# Fitting a minibinder to a polar site on a Rhodoferax protein

A surface rich in aspartate, asparagine and serine poses a chemical problem: its groups are already well served by water, and a binder must replace the hydrogen bonds it displaces. This site, on the PEP-CTERM sorting domain-containing protein from Rhodoferax, combined acidic loops with largely polar strands and offered a few aromatic and aliphatic side chains for packing.

Target sequence, possibly a single domain of the protein: MKLFRHLAALVCVGASFGAHAGNLLTNGSFESGLAGWTITGGGSDPVSVKNYGNSFYGETVLADSSVSLSPDAAGAKAIYFVDDVAYQTLTQTVTVATAGSYSVGFSTYAPANGWANAHDAAFSASIGGNTIFSSNISGMPITTWEAKSGLVNLTAGSHDISFTFTPTGAAGKDLVIDRVYLVAAPVPEPETYAMLLAGLGVLGWARRRQSKSV

Starting minibinder, 73 residues long: MAGAIRFYKKTIKEMLGKDSPYFKKAKKLFLEFNKKEEEVVGAEFEALAKEYYEKMLPLYKEAVKAYEKKKAQ

Modelled complex:
């Protein structure tokens, strides 16, 4: 009985559709340093790339352990914000071909050494004028990676994704980010397809038992 | 060592200001270290950090001398 060859081929086609929902951002995991990203501000301490496992201020840069929705792996590098200036932004311009709903996000943690600094900092992320995250770093967990995500509606055309780091004084609290992503949001399946897929799953399971007894 | 590199750069800025030639040199060393550290991990990173610490320390000592001279005025 070779029925499962056709079902496996159908599943592979479905998986191929999933693979087409790649990251619209370039270098979202910073494995090529800051390529594709523009820094504004930062003065004598612009945002910089750090390798996981290396030390900064006697504290190890933690590997991203978050459950991220990014299609990109965490890799070996992250972006480290430290304060020596009052303001900086990190921006990439992305062009979307189709107006619609998009999933956007990033991973982040606050290092303990920077947390101990006397002054706070504000951190925000936006795309196309939509704020997707905003917090004071003092309100964030220390030494724990978290994934931040949201849904945004974007028109076709170019949009800026921007991170803004705003210390309230020197030395302000630090922040690390990784796995920045923008992906097309999944199209909900019609109720009929959901019922059909559930039915096929039951039939395929039952046929597996029959085929296995042979 | 990497934290000390940044610390000395910051201290030179606090002593002599952002327009000081001592700080401009310290900033160049720090940014050069940041760029190079992107490519190294572990023992290679520690060796790089030691190299840049050893470049920064004499600059810091000269900056301290300049600062003390300025205060004596």
């Amino acid at each position: 009985m070779k029925l499962f060859r056709h079902l496996a081929a159908l599943v592979c086609v479905g998986a191929s559709f999933g693979a087409h929902a790649g990251n619209l951002l370039t270098n979202g995991s910073f494995e090529s340093g800051l390529a594709g990203w523009t820094i504004t501000g930062g003065g004598s301490d612009p945002v910089s790339v750090k390798n996981y496992g290396n030390s900064f201020y006697g504290e190890t840069v933690l590997a991203d352990s978050s459950v991220s929705l990014s299609p990109d792996a965490a890799g070996a590098k992250a972006i480290y914000f430290v304060d020596d200036v009052a303001y900086q932004t990190l921006t990439q311009t992305v062009t979307v071909a189709t107006a619609g709903s998009y999933s956007v996000g990033f991973s982040t943690y606050a290092p303990a050494n920077g947390w101990a600094n006397a002054h706070d900092a504000a951190f925000s992320a936006s795309i196309g004028g939509n704020t997707i995250f905003s917090s004071n770093i003092s309100g964030m967990p220390i030494t724990t990676w978290e994934a931040k995500s949201g849904l945004v509606n974007l028109t076709a055309g170019s949009h800026d994704i921007s991170f803004t780091f705003t210390p309230t004084g020197a030395a302000g609290k630090d922040l690390v980010i990784d796995r920045v992503y923008l992906v097309a949001a999944p199209v909900p399946e019609p109720e009929t397809y959901a019922m059909l897929l559930a039915g096929l799953g039951v039939l395929g399971w039952a046929r597996r038992r029959q085929s296995k007894s042979v | 060592m990497a934290g000390a590199i940044r610390f000395y750069k910051k201290t030179i800025k606090e002593m002599l200001g952002k327009d000081s030639p001592y700080f401009k040199k310290a900033k160049k060393l720090f940014l050069e270290f940041n760029k190079k550290e992107e490519e190294v991990v572990g023992a290679e990173f520690e060796a790089l950090a030691k190299e840049y610490y050893e470049k920064m320390l004499p600059l810091y000592k000269e900056a301290v001398k300049a600062y003390e001279k300025k205060k004596a005025q």

In the starting design, helix 1 faced the target's acidic loops, helix 2 and the following loop ran along its strands, and helix 3 contributed a phenylalanine. Each trial made substitutions in the best design so far, called the template. All structures and binding effects here were computed, and experiments would be needed to confirm them.

## Trial 1: G3R+V41T

The binder's Gly3, in helix 1, grazed target Tyr57, while its loop residue Val41 rested against target Asn51. The predicted affinity of the G3R+V41T variant came out far behind that of the template.

The variant could not be placed reliably on the target. Arginine may have been too bulky for the glycine's space, or threonine too polar for the valine's role, but the effects could not be separated. The starting design remained the template.

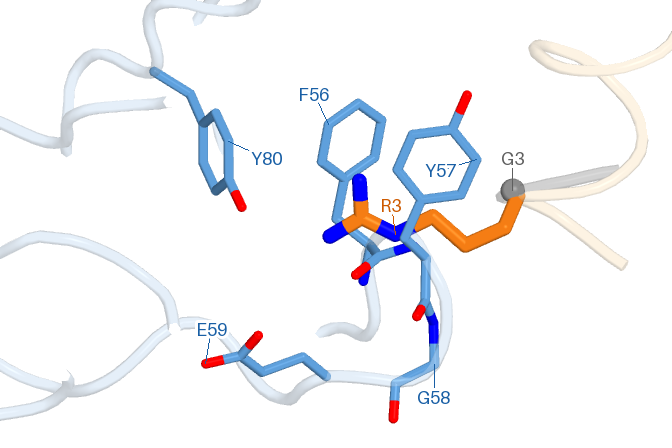
G3R is overlaid on the earlier design's pose near target Phe56, Tyr57 and Glu59, with the old residue gray, the new side chain orange and target residues blue. In every panel, a dashed line is a polar contact in that particular model; the text follows the consensus of the predictions, so the two can differ.

## Trial 2: K10A+E37Q

Binder Lys10, in helix 1, lay just within reach of target Asp84 and Ala171. Binder Glu37, in helix 2, lay against target Lys50, formed a salt bridge with it and made a backbone hydrogen bond to target Asn51. K10A+E37Q was predicted to render the binder far less potent at binding the target.

No trustworthy bound structure emerged. Each substitution removed a charge near an opposite charge on the target, so lost attraction at either position was a plausible cause. Neither was kept.

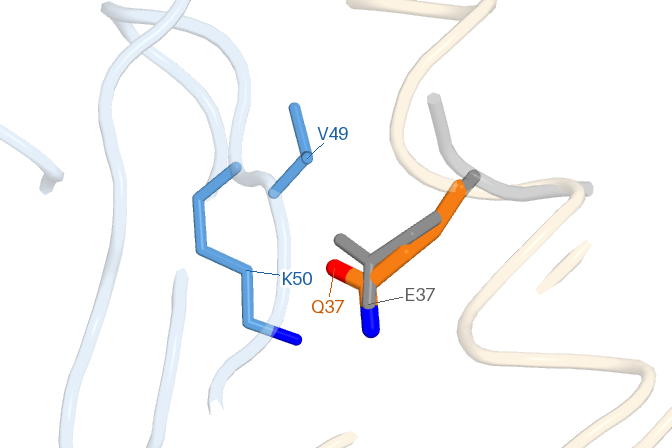
E37Q is overlaid on the earlier design's pose beside target Val49 and Lys50.

## Trial 3: K10D

This substitution reversed the charge of binder Lys10, at the fringe of target Asp84 and Ala171. Modelling indicated that K10D greatly weakened the interface.

The binding geometry became uncertain, and the template was retained. An aspartate facing an acidic loop was probably repelled. Because charges act at a distance, even a residue with little direct contact can matter.

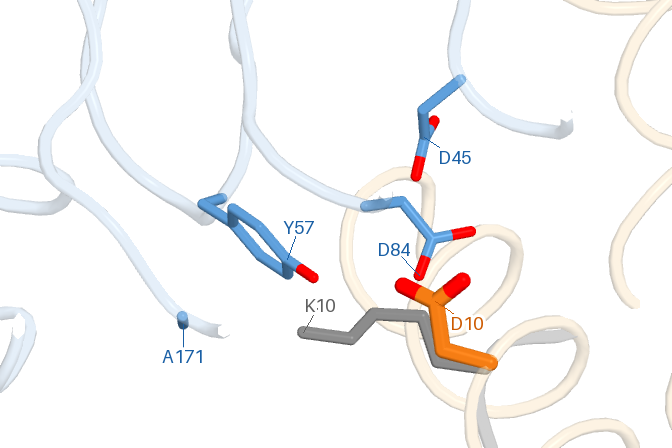
K10D is overlaid on the earlier design's pose among target Asp45, Tyr57, Asp84 and Ala171.

## Trial 4: N34L+E37D

In the binder's helix 2, Asn34 touched target Ser48 and hydrogen-bonded to target Lys50, the salt-bridge partner of binder Glu37. The N34L+E37D variant was expected to bind far worse than the template.

There was no dependable complex to inspect. Leucine cannot make a side-chain hydrogen bond, and aspartate has less reach than glutamate, so either could have disturbed the pairing with target Lys50. Both were dropped.

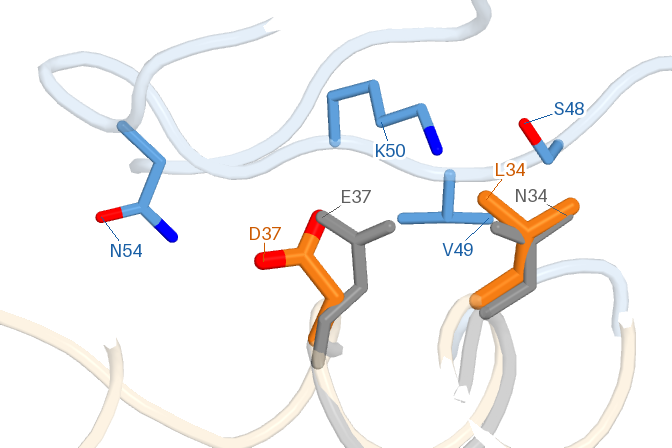
N34L+E37D is overlaid on the earlier design's pose beside target Ser48, Val49, Lys50 and Asn54.

## Trial 5: F7L+K27E

Binder Phe7, in helix 1, made only glancing contact with target Tyr57, and binder Lys27, in helix 2, leaned on target Ser44. The calculations placed F7L+K27E above the template.

Leu7 had no persistent target contact, and Glu27 still leaned on Ser44. The gains appeared elsewhere: binder Arg6 and Lys10 formed salt bridges with target Asp84, although Arg6 lost its hydrogen bond to the backbone of target Asp83. Helix 1 may have settled differently against the acidic loop, though neither substitution could be credited alone. The variant became the template.

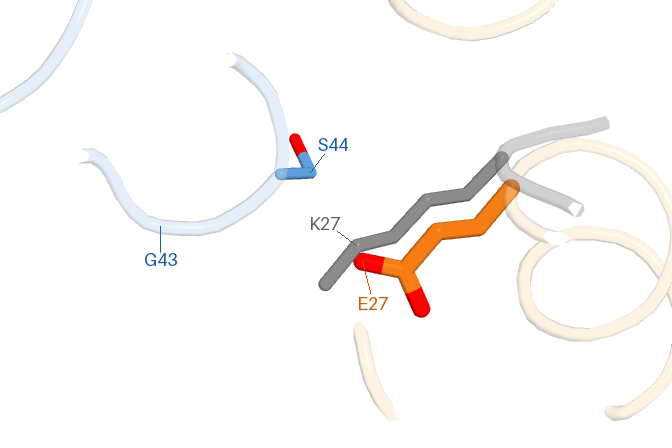
K27E is shown beside target Gly43 and Ser44.

## Trial 6: R6H

In this template, the binder's helix 1 residue Arg6 formed salt bridges with target Asp45, Asp83 and Asp84, hydrogen-bonded to Tyr57 and touched Val82. With R6H in the binder, the complex was predicted to be more stable.

His6 hydrogen-bonded to target Asp45 and Tyr57 and nestled against Phe56 and Tyr57. Binder Leu7 gained packing and a backbone hydrogen bond with that tyrosine, while binder Lys13 replaced Lys10 in a salt bridge with target Asp84. A compact polar ring apparently suited this partly aromatic patch better than a long, flexible cation. Exposed salt bridges often yield little once the cost of shedding water is paid. R6H was carried forward alongside F7L+K27E.

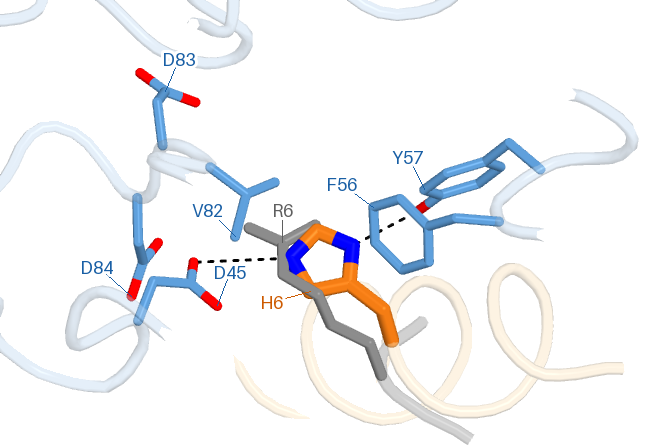
R6H is shown among target Asp45, Phe56, Tyr57, Val82, Asp83 and Asp84.

## Trial 7: E38L

Binder Glu38, near the end of helix 2, sat against target Val49 and made backbone hydrogen bonds to target Asn51 and Lys77. In computed affinity, the E38L variant fell far behind the template.

No convincing bound arrangement was found, and leucine was not kept. Although it might seem a natural partner for valine, the glutamate may have supplied useful attraction to target Lys77 or suited a partly solvated position.

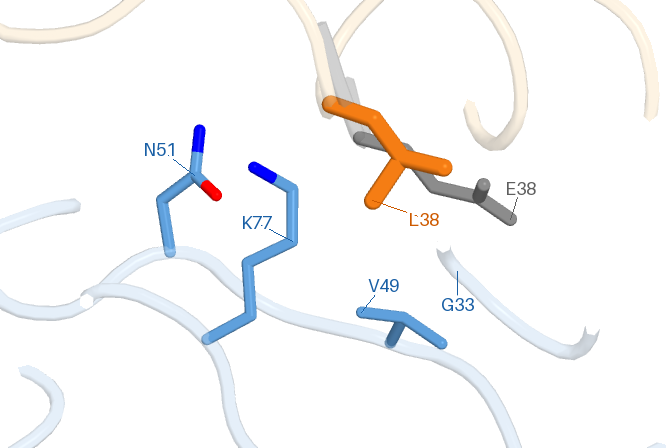
E38L is shown with target Gly33, Val49, Asn51 and Lys77.

## Trial 8: V40Y+V41Y

In the binder's loop, Val40 made backbone hydrogen bonds to target Asn51 and Asn54, and Val41 rested on Asn51. V40Y+V41Y left the binder's predicted potency about the same.

Tyr40 preserved the backbone bonds, which need no particular side chain. Tyr41 kept the Asn51 contact, reached target Ala76 and hydrogen-bonded to target Lys77. The added contacts brought no evident net benefit, and the template stayed as it was.

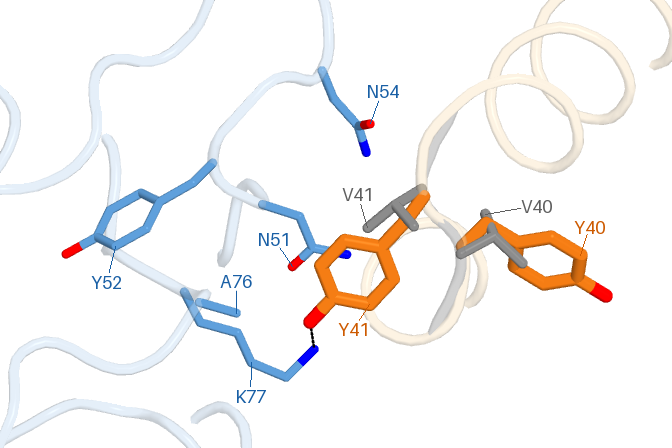
V40Y+V41Y is shown with target Asn51, Tyr52, Asn54, Ala76 and Lys77.

## Trial 9: V41E

Here glutamate replaced binder Val41, the loop side chain lying against target Asn51. According to the model, V41E severely weakened the interface.

The variant had no well-defined placement and was set aside. A carboxylate is costly to withdraw from water, which may have made it a poor replacement for a small nonpolar packing group.

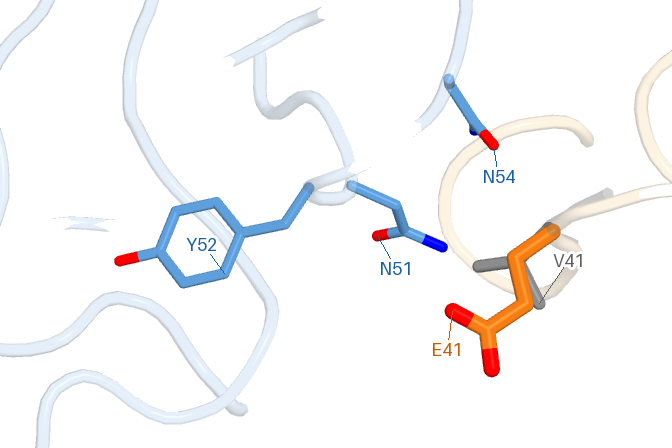
V41E is shown near target Asn51, Tyr52 and Asn54.

## Trial 10: N34F

Binder Asn34, in helix 2, touched target Ser48 in the current template. For the N34F variant, predicted binding was far worse.

Phe34 contacted target Pro46 as well as Ser48, but binder Gly3 and Leu7 lost their backbone hydrogen bonds to target Tyr57, and Leu7 lost its packing there. The large ring may have shifted the binder, gaining a local contact at the expense of helix 1. Asn34 was retained.

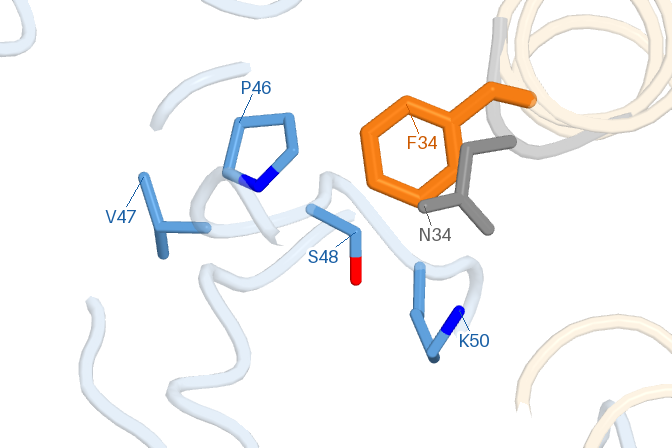
N34F is shown beside target Pro46, Val47, Ser48 and Lys50.

## Trial 11: H6I+E39Q

Binder His6 hydrogen-bonded to target Asp45 and Tyr57 and lay against Phe56 and Tyr57. Binder Glu39, in helix 2, only brushed target Asn51. The prediction put H6I+E39Q far below the template.

Ile6 kept the aromatic contacts but lost the hydrogen bonds, while Gln39 remained peripheral. Binder Gly3 and Leu7 lost their hold on target Tyr57, although binder Lys10 regained its salt bridge with target Asp84. This suggested that packing alone was insufficient at position 6, without excluding a cost from E39Q. The pair was discarded.

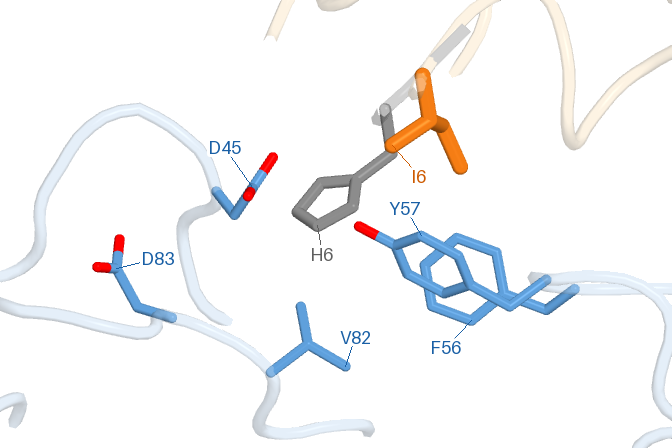
H6I is shown among target Asp45, Phe56, Tyr57, Val82 and Asp83.

## Trial 12: H6S+E38Y

Binder His6 linked target Asp45 with Phe56 and Tyr57, while binder Glu38 met target Val49, Asn51 and Lys77. Once the binder acquired H6S+E38Y, the complex was expected to be much less stable.

Its contacts could not be assigned with confidence. Serine may have been too short to do the histidine's job, and tyrosine removed the charge at position 38 while adding bulk. Either could have been responsible, and neither was adopted.

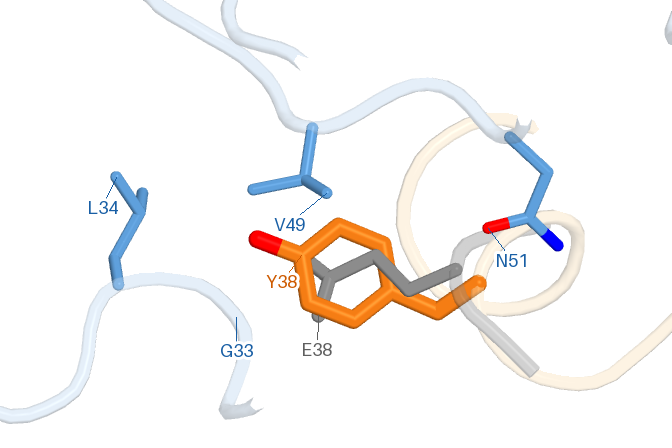
E38Y is shown with target Gly33, Leu34, Val49 and Asn51.

## Trial 13: K10R+E38D

Both substitutions preserved charge. Binder Lys10 now skimmed target Asp83 and Ala171, and binder Glu38 lay on target Val49, with backbone bonds to Asn51 and Lys77. The modelled affinity of K10R+E38D trailed the template's by a wide margin.

No reliable binding mode emerged, and the template stood. Charge alone was evidently not enough at one or both positions. Aspartate's shorter reach and weaker helix preference offered one explanation, and arginine's broader head another.

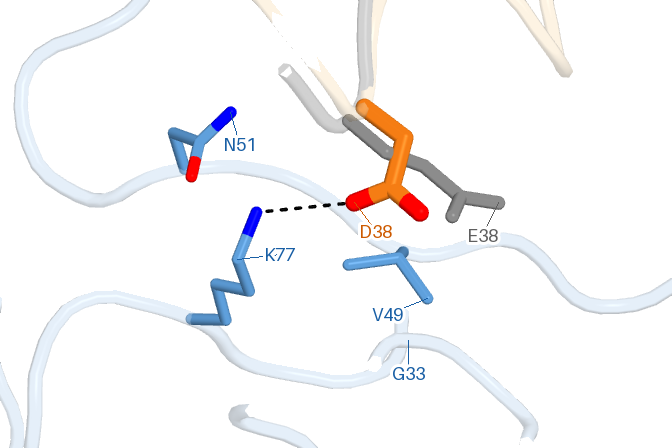
E38D is shown with target Gly33, Val49, Asn51 and Lys77.

## Trial 14: H6Y+V40E

Binder His6 engaged target Asp45, Phe56 and Tyr57, and binder Val40 made backbone bonds to target Asn51 and Asn54. H6Y+V40E made the binder far less potent in the prediction.

Glu40 kept the backbone bonds. Tyr6 pressed against target Asp45, Tyr57 and Val82 without the histidine's hydrogen bonds. Binder Gly3 and Leu7 lost their backbone bonds to Tyr57, while binder Glu27 gained a hydrogen bond to target Ser44. The larger ring may have displaced helix 1, though the loop's new charge could also have contributed. Neither substitution was kept.

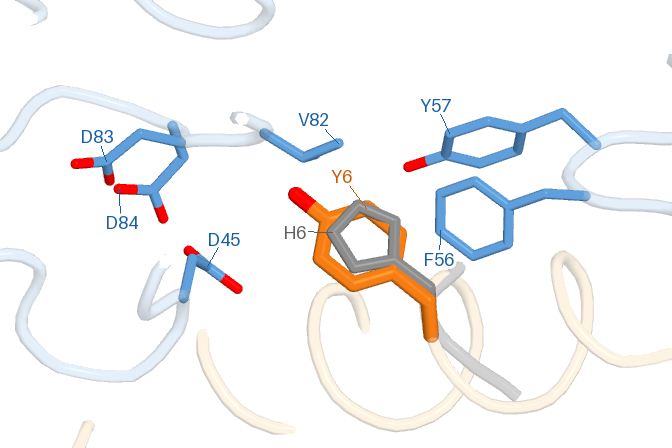
H6Y is shown among target Asp45, Phe56, Tyr57, Val82, Asp83 and Asp84.

## Trial 15: V41Y

Binder Val41, resting on target Asn51, was changed to tyrosine with Val40 left in place. The model indicated that V41Y weakened the interface.

As in trial 8, Tyr41 touched target Asn51 and Ala76 and hydrogen-bonded to Lys77, so the contacts did not explain the decline. The comparison suggested that V40Y had offset a cost of V41Y in that earlier pair. Val41 stayed in the template.

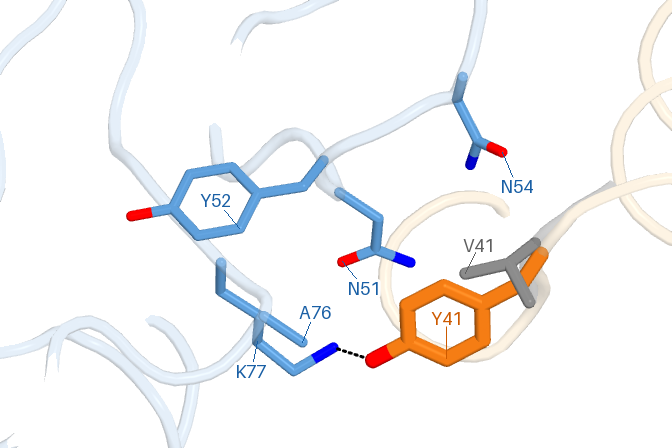
V41Y is shown with target Asn51, Tyr52, Asn54, Ala76 and Lys77.

## Trial 16: G3S+E38M

Binder Gly3 made a backbone hydrogen bond to target Tyr57, and binder Glu38 contacted target Val49, Asn51 and Lys77. The G3S+E38M variant was computed to bind far worse than the template.

Met38 preserved the glutamate's packing and backbone bonds, and binder Glu37 added packing against target Lys50. Ser3 touched Tyr57, but the backbone bonds from binder positions 3 and 7 to that residue disappeared, as did the salt bridge from binder Lys13 to target Asp84. Crowding at position 3, lost charge at position 38 or both could have been responsible. The pair was not carried forward.

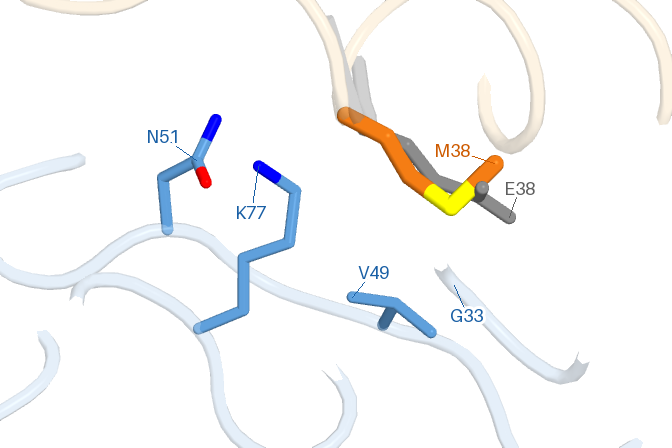
E38M is shown with target Gly33, Val49, Asn51 and Lys77.

## The final design and what this target wants

The best design was the template from trial 6, carrying R6H+F7L+K27E. It was predicted to bind far better than the starting design, and its interface was modelled with confidence.

Final sequence: MAGAIHLYKKTIKEMLGKDSPYFKKAEKLFLEFNKKEEEVVGAEFEALAKEYYEKMLPLYKEAVKAYEKKKAQ

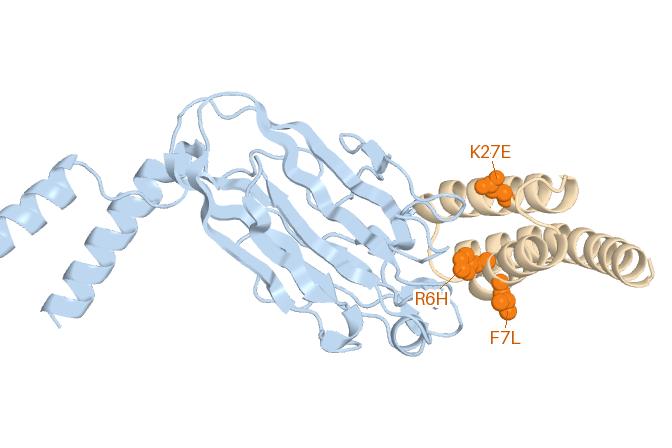
The final complex is shown with the target pale blue, the binder pale orange and the side chains changed by R6H+F7L+K27E as orange spheres.

In the binder's helix 1, the predictions favored a close fit around target Tyr57. The best arrangement had glycine at position 3, leucine at 7 and, at 6, a histidine that combined aromatic packing with hydrogen bonds to target Asp45 and Tyr57. Lysines at binder positions 9, 10 and 13 complemented the acidic loops. Leu7 and Glu27 were supported only as a pair.

Along the target's strands, the favored binder kept a small polar Asn34 and glutamates at 37 and 38, near target Lys50 and Lys77. Its loop offered backbone hydrogen bonds from positions 40 and 42, with a compact nonpolar valine between them. Binder Phe23, Leu31 and Phe45 supplied further packing but were never varied.

The predictions argued most directly against negative charge at binder positions 10 and 41, a large ring introduced alone at 34 or 41, and leucine at 38. Overall, they favored side chains that fitted the existing hydrogen-bond network over larger ones that merely touched more of the target.